Biochemist: An arginine on a helical face of our target, the bacterial flagellar protein FlaF, sits among the binding loops of a nanobody.

The FlaF sequence is: MKDDLPDLSVIEEQALVLSQAAIGLDQARAGKRDPHALTTALEANVEVWVAIRALVDDPATTLQPNICDNLRRLSVFVASTTFMHGLNIPDSTLNTLININLQISEGLLEGAKRRG

The starting nanobody is: QLQLQESGPGLVKPSETLSLTCTVSGGSVGDLFQDWGWIRQPPGKGLEWIGHINYLETTYYNPSLENRVTISVDTSKNQFSLKLSSVTAADTAVYYCARSRLDLRSLQLGPVDYRGQGTLVTVSS

Predicted complex (target, then binder):
Amino acid sequence: MKDDLPDLSVIEEQALVLSQAAIGLDQARAGKRDPHALTTALEANVEVWVAIRALVDDPATTLQPNICDNLRRLSVFVASTTFMHGLNIPDSTLNTLININLQISEGLLEGAKRRG
Amino acid sequence: QLQLQESGPGLVKPSETLSLTCTVSGGSVGDLFQDWGWIRQPPGKGLEWIGHINYLETTYYNPSLENRVTISVDTSKNQFSLKLSSVTAADTAVYYCARSRLDLRSLQLGPVDYRGQGTLVTVSS
């Protein structure tokens, strides 16, 4: 059960969403790759990246063009590799998905700290 | 071990197109996390960034050159290329192909960490 985290900044909320998806993937991998748990984790991660793609494609975005392009290339990878493998996704590919989310989440938090 | 090797004509006539190819070994031009690029050094001058391309074929060009430059990738041959049109003597330089990596924490491209030996291209009648 997720705690209510009052007054999280938008950046901290994005970092949390990414890390929560990564934790779900890691738990599914470590938990004997139960098909239901793995499906749930993969779908949750794709949903996170669909939302990221929508943000970078929004004409009102304030993100720099190169950041948008790099998030876009990652979103394409997340969607295509999840579709291609499905439940046969290799552990090495799961670890890549986990690392992408965790590194970006950590970078978001580091960036917010510097602005604060 | 990653290696990059430039190839192409060393002599190009003014107004023609300079065309170079970079052959990559020990890595893949289709890698999600890497960009492949070109830099040059005119005689007696500093290094000049030309541009780079990622695995989705998104290109980034130096604004001073962008009307004349095309960078492309051929994943089947593990190569990427440079075409620079309408060359003049000012385009005489040593040309290097180069690799940079995406830093996931900053979502920025890191510095060039591999480059070729370079190839001299002379623009002359």

Numbering each chain sequentially, without an antibody scheme, how do they meet?

Structural biologist: That is FlaF's Arg73, approached by CDR1, CDR2 and CDR3. Nearby, CDR1 and CDR3 cover a hydrophobic stretch of the target, and CDR3 also reaches its Glu106 and Glu110. All the structures here are computed, and every verdict on binding is inferred from them without measurement.

Biochemist: Take Asp35Glu + Leu56Tyr in the nanobody. Asp35 forms a salt bridge with FlaF's Arg73, and Leu56 rests against Arg73 and Val76. What happens?

Structural biologist: The mutant is far less likely to bind, by the model. It has no reliable placement on FlaF, and this pair alone cannot tell us which mutation is responsible.

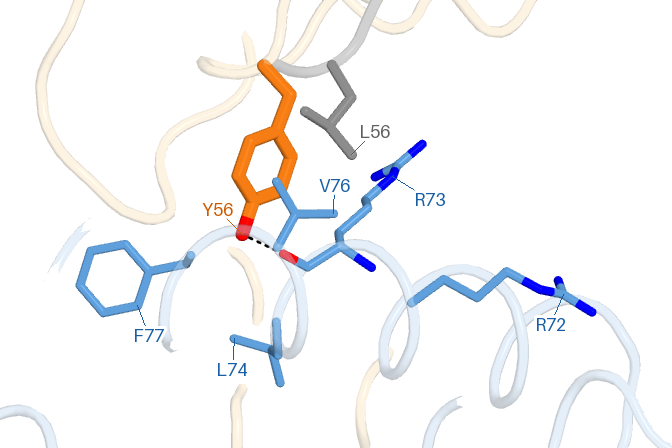
Leu56Tyr is shown near FlaF's Arg72, Arg73 and Val76, with the old side chain gray, the new one orange and target residues blue. These views use one predicted model apiece and draw its polar contacts as dashes; a bond that most other predictions lack is treated as absent in the text.

Biochemist: And Asp35Glu alone, keeping the charge that faces Arg73?

Structural biologist: Binding again becomes far less likely in the model, with no dependable pose. This mutation is damaging enough by itself. Glutamate is longer by a methylene, which may put its carboxylate out of position for the salt bridge.

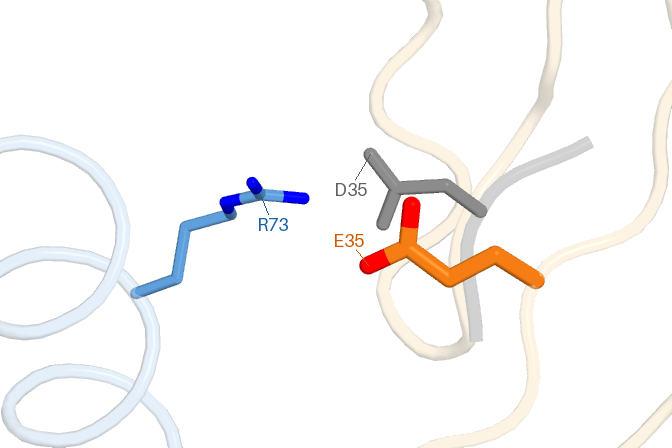
Asp35Glu is shown beside FlaF's Arg73.

Biochemist: What about Asp35Gly, removing that salt-bridging side chain altogether?

Structural biologist: The model rates it far less likely to bind and cannot place it with confidence. Taken with glutamate, that suggests the position needs both a negative charge and aspartate's short reach. We keep the starting design.

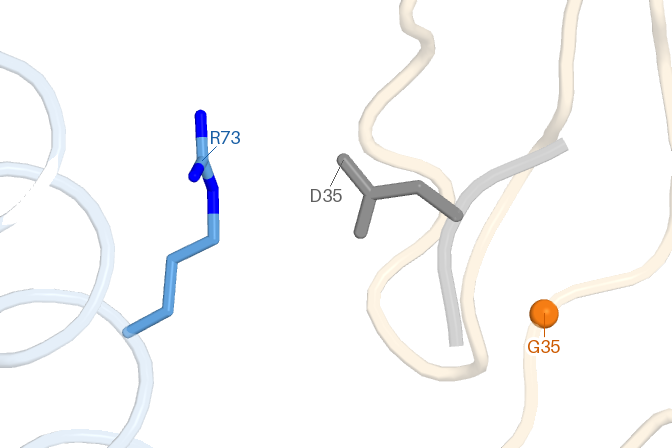
Asp35Gly is shown with the target's Arg73.

Biochemist: In CDR3, Arg105 hydrogen-bonds to FlaF's Gln103, lies against Gln103 and Glu106, and forms salt bridges with Glu106 and Glu110. How does Arg105Tyr fare?

Structural biologist: Its predicted chance of binding falls sharply. No trustworthy complex emerges, but a neutral aromatic ring presumably cannot replace a flexible, positive side chain beside those glutamates.

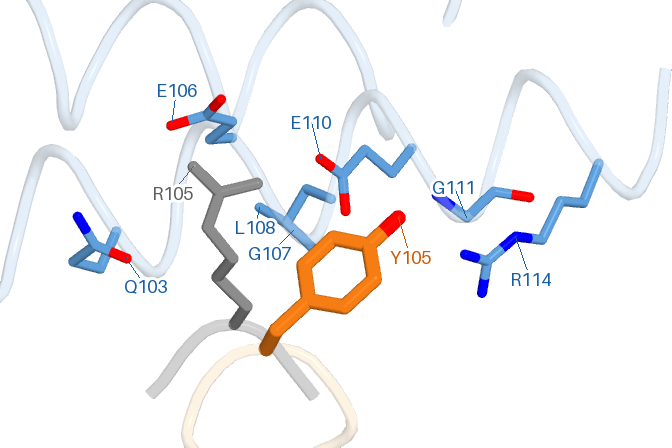
Arg105Tyr, laid onto the earlier design's pose, is shown near FlaF's Gln103, Glu106 and Glu110.

Biochemist: In CDR2, Thr58 grazes FlaF's Asp69, while Tyr60 leans on it and hydrogen-bonds to it. What of Thr58Asn + Tyr60His?

Structural biologist: By the model, it is about as likely to bind as the start, which we retain. Asn58 sits against Asp69, and His60 keeps the hydrogen bond while touching the target's Asn66. Elsewhere, the nanobody's Leu102 leaves Arg73, and its Gln108 loses Asn66 and Ile67. The gains and losses may cancel.

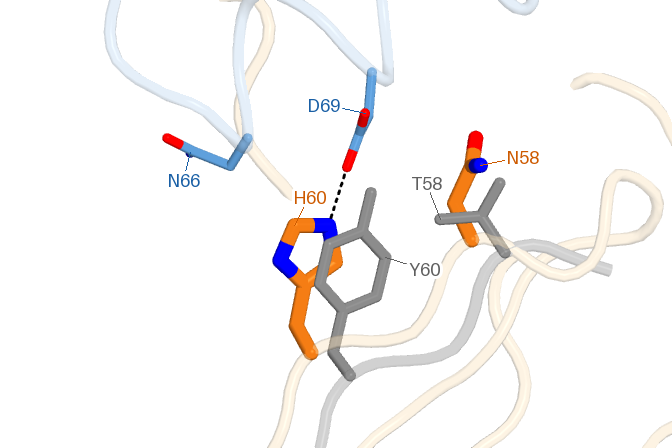
Thr58Asn + Tyr60His is shown with FlaF's Asn66 and Asp69.

Biochemist: Consider Tyr60Thr + Leu109Val. That changes the same partner of Asp69, along with a CDR3 leucine that has no lasting contact with FlaF.

Structural biologist: This mutant is more likely to bind, by the model, and becomes the best design so far. Thr60 makes no persistent contact, Val109 brushes FlaF's Asn70 and Arg73, and the nanobody's Thr58 now settles against Asp69. Smaller side chains may let the loops sit more comfortably, though neither mutation can be credited separately. The tyrosine's hydrogen bond appears dispensable here.

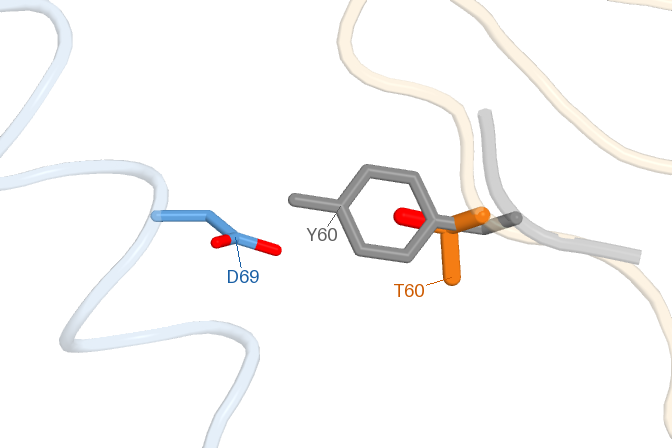
Tyr60Thr is shown near FlaF's Asp69.

Biochemist: Carrying both forward, what does Gln34Tyr do? That CDR1 glutamine only skims the target's Arg73.

Structural biologist: It raises the predicted likelihood of binding, so it joins the best design so far. Tyr34 also just skims Arg73, but the nanobody's Tyr55 gains a hydrogen bond to that arginine's backbone. The benefit may be indirect, with the ring helping to position neighbouring loops.

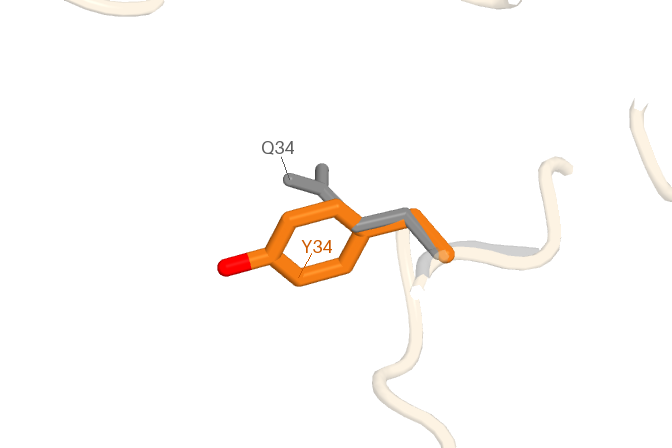
Gln34Tyr is shown with no target residue close enough to be drawn.

Biochemist: On that background, Leu56 contacts FlaF's Arg73 and Val76, and Gln108 hydrogen-bonds to its Asn66. How about Leu56Phe + Gln108Ala?

Structural biologist: The model makes this one far less likely to bind, so both are set aside. Phe56 lies against the target's Asp69, Arg72 and Arg73, leaving Val76. Ala108 loses the hydrogen bond and scarcely reaches Asn70. The nanobody's Leu32, Phe33 and Asn54 also lose contact with Leu74, Thr96 and Arg73, respectively, although Phe33 gains Phe77 and the Tyr34 backbone bonds to Arg73. The larger ring may shift the fit, the missing hydrogen bond may matter, or both.

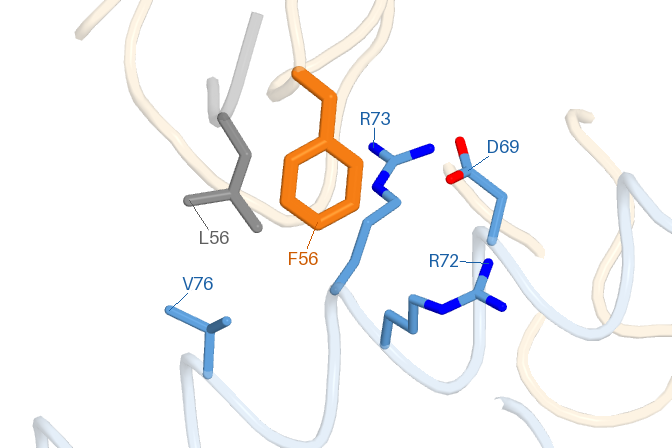
Leu56Phe is shown among FlaF's Asp69, Arg72, Arg73 and Val76.

Biochemist: Back to Arg105, still engaging the target's Gln103, Glu106 and Glu110. What happens with Arg105Leu?

Structural biologist: Binding is predicted to be much less likely, and the pose is uncertain. Leucine, like tyrosine, offers the glutamates no countercharge, which points to charge as the missing property.

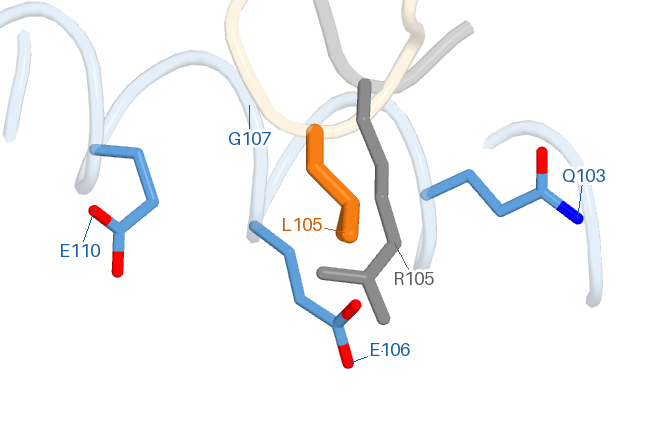
Arg105Leu is shown beside FlaF's Gln103, Glu106 and Glu110.

Biochemist: Nearby, Leu107 nestles against FlaF's Ile67, Leu71 and Ile104, and its backbone hydrogen-bonds to Asn70. What about Leu107Asp?

Structural biologist: That mutant is far less likely to bind, according to the model, which finds no convincing arrangement for it. Burying a carboxylate among those hydrocarbon side chains would probably strip away its water without compensation. Leucine stays.

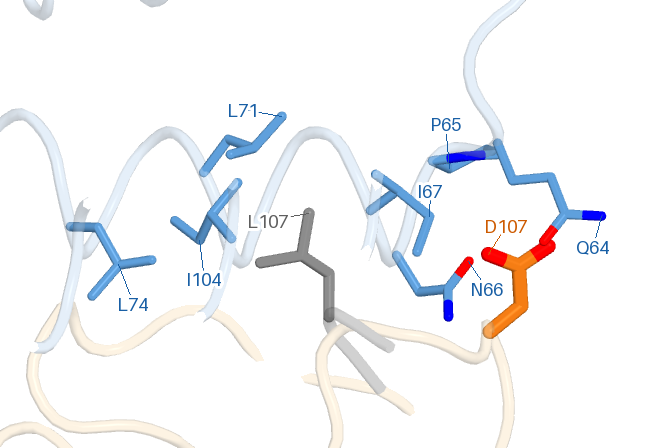
Leu107Asp, laid onto the earlier design's pose, is shown near FlaF's Ile67, Leu71 and Ile104.

Biochemist: In CDR1, Leu32 touches the target's Arg73, Leu74 and Phe77, with a backbone hydrogen bond to Arg73. How does Leu32Pro compare?

Structural biologist: It is more likely to bind, by the model, and is carried forward in the best design so far. Pro32 keeps the backbone bond and the contact with Phe77. Its neighbour Phe33 now reaches Leu74 and Phe77, and the Tyr34 backbone bonds to Arg73. Proline restricts the backbone and takes less room, so it may shape the loop while letting Phe33 settle in.

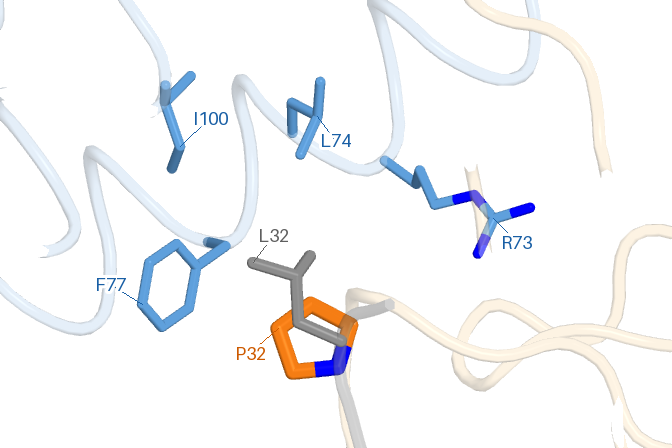
Leu32Pro is shown with FlaF's Arg73, Leu74, Phe77 and Ile100.

Biochemist: So Phe33 now lies against FlaF's Leu74, Phe77, Thr96 and Ile100. What does Phe33Gly do?

Structural biologist: The modelled likelihood of binding drops steeply. Gly33 holds no stable contact, and the nanobody's Tyr55 loses a contact it has by now made with Val76. Removing the ring probably leaves that largely hydrophobic pocket empty.

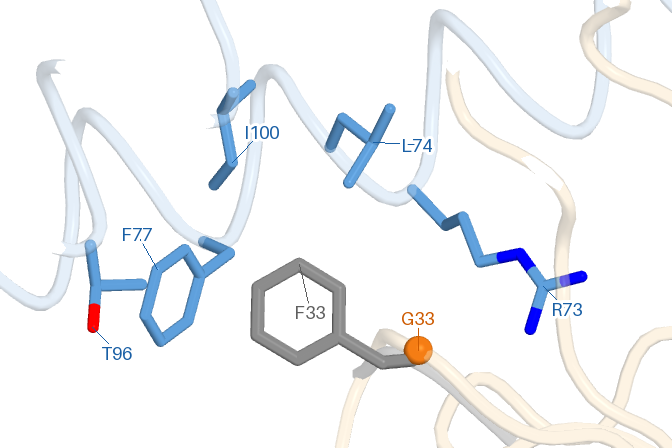
Phe33Gly is shown near FlaF's Leu74, Phe77, Thr96 and Ile100.

Biochemist: And Phe33Trp, offering the same pocket a larger ring?

Structural biologist: It too is far less likely to bind in the model. Trp33 touches the same target residues, so its own contacts don't explain the result. However, Tyr55 loses both Val76 and its hydrogen bond to the backbone of FlaF's Phe77. Perhaps the extra bulk displaces the neighbouring loop.

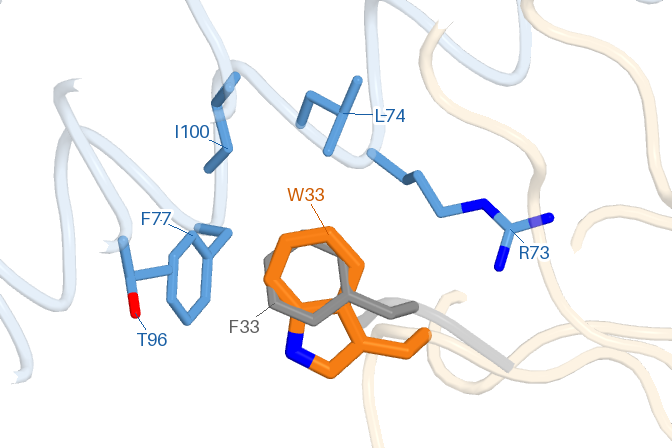
Phe33Trp is shown among FlaF's Leu74, Phe77, Thr96 and Ile100.

Biochemist: What about Arg105Lys? In the best design so far, the arginine rests on the target's Glu106 and pairs with both Glu106 and Glu110.

Structural biologist: The predicted chance of binding is essentially unchanged, and arginine stays. Lys105 lies along Gln103 and Glu106 and keeps the Glu106 salt bridge, but not the one to Glu110. Set beside tyrosine and leucine, it suggests that a long, positive side chain matters more than arginine's exact contacts.

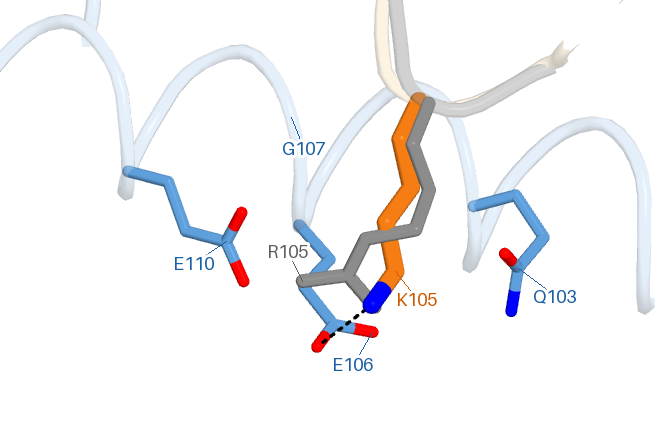
Arg105Lys is shown with FlaF's Gln103, Glu106 and Glu110.

Biochemist: How does Phe33Pro fare, putting a compact nonpolar ring where phenylalanine meets FlaF's Leu74, Phe77, Thr96 and Ile100?

Structural biologist: The model judges it far less likely to bind. Pro33 makes only glancing contact with Arg73, and Tyr55 again loses Val76. Proline probably cannot reach into the pocket. With glycine and proline apparently too small and tryptophan too large, phenylalanine remains.

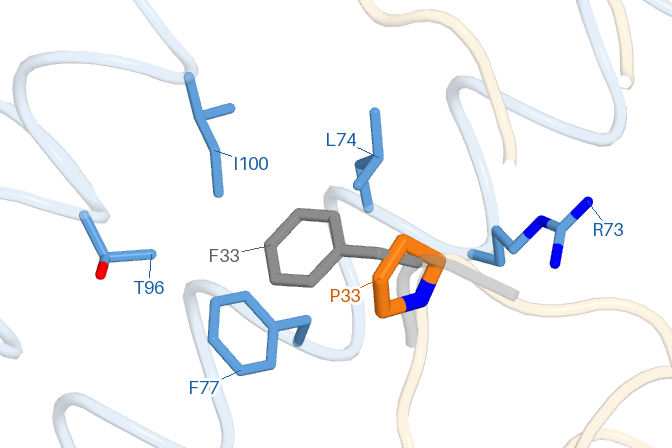
Phe33Pro is shown near FlaF's Arg73, Leu74, Phe77, Thr96 and Ile100.

Biochemist: Take Tyr55Asn + Leu102Val. Tyr55 lies against the target's Arg73 and Val76 and hydrogen-bonds to the backbones of Arg73 and Phe77. Leu102, in CDR3, contacts Asn70, Arg73 and Leu74.

Structural biologist: Together they make binding far less likely, by the model, and neither is kept. Asn55 hardly reaches Arg73, and Val102 retains only Asn70. Shortening both probably loosens the enclosure around the arginine, but their shares cannot be separated.

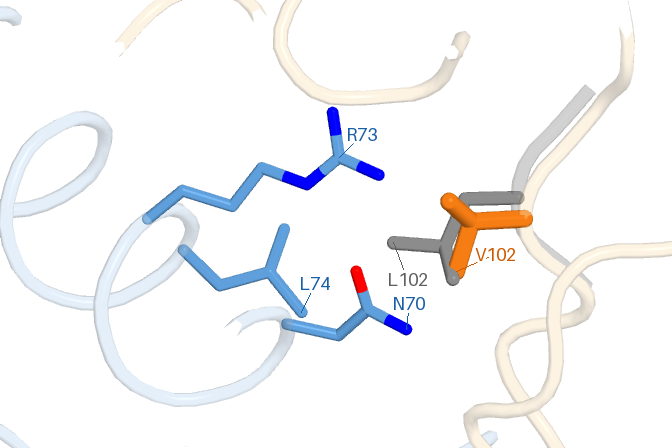
Leu102Val is shown beside FlaF's Asn70, Arg73 and Leu74.

Biochemist: And Tyr55Phe, which keeps the ring beside Arg73 and Val76 but removes the hydroxyl?

Structural biologist: It comes out about equally likely to bind in the prediction, so tyrosine stays. Phe55 still rests on both residues, without the hydrogen bonds to the target's backbone. That suggests those bonds add little overall and the ring is sufficient.

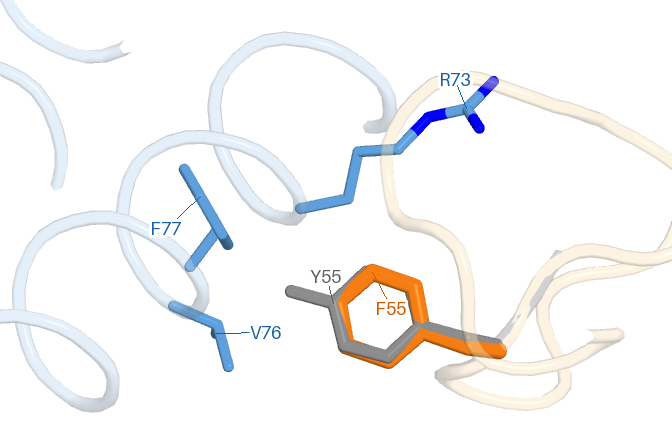
Tyr55Phe is shown with FlaF's Arg73, Val76 and Phe77.

Biochemist: Which design ranks highest overall?

Structural biologist: The one carrying Leu32Pro + Gln34Tyr + Tyr60Thr + Leu109Val. By the model it is far more likely to bind than the start, and its interface is predicted with confidence.

Its sequence is: QLQLQESGPGLVKPSETLSLTCTVSGGSVGDPFYDWGWIRQPPGKGLEWIGHINYLETTTYNPSLENRVTISVDTSKNQFSLKLSSVTAADTAVYYCARSRLDLRSLQVGPVDYRGQGTLVTVSS

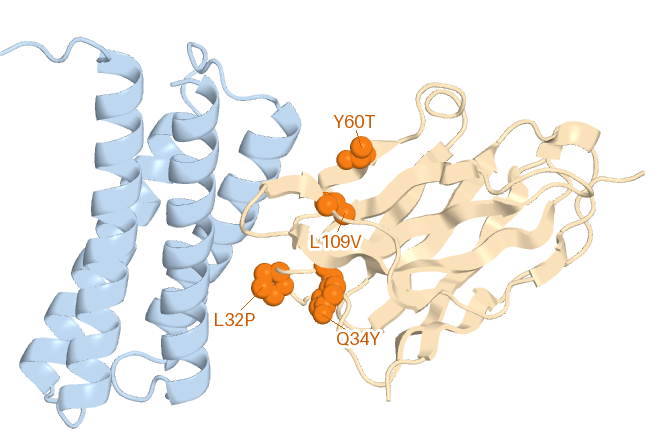
The whole final complex is shown with FlaF pale blue, the nanobody pale orange and the side chains that differ from the start as orange spheres.

Biochemist: What, then, does FlaF want from a binder?

Structural biologist: The predictions favor a close enclosure of its Arg73. The nanobody supplies Asp35 for the salt bridge, backbone hydrogen bonds from positions 32 and 34, and packing from Asn54, Leu56, Leu102 and either tyrosine or phenylalanine at 55. For the target's hydrophobic surface, they favor phenylalanine at binder position 33 and leucine at 107, alongside Leu104, which no mutant tests. Facing FlaF's glutamates, position 105 suits arginine or lysine. They also favor Pro32, Tyr34 and the Thr60 and Val109 pair, probably for how these seat the loops.

They disfavor lengthening or removing the side chain at 35, making 33 much smaller or larger, losing the positive charge at 105, and putting an acid at 107. The pairs Leu56Phe + Gln108Ala and Tyr55Asn + Leu102Val are also predicted to be poor choices.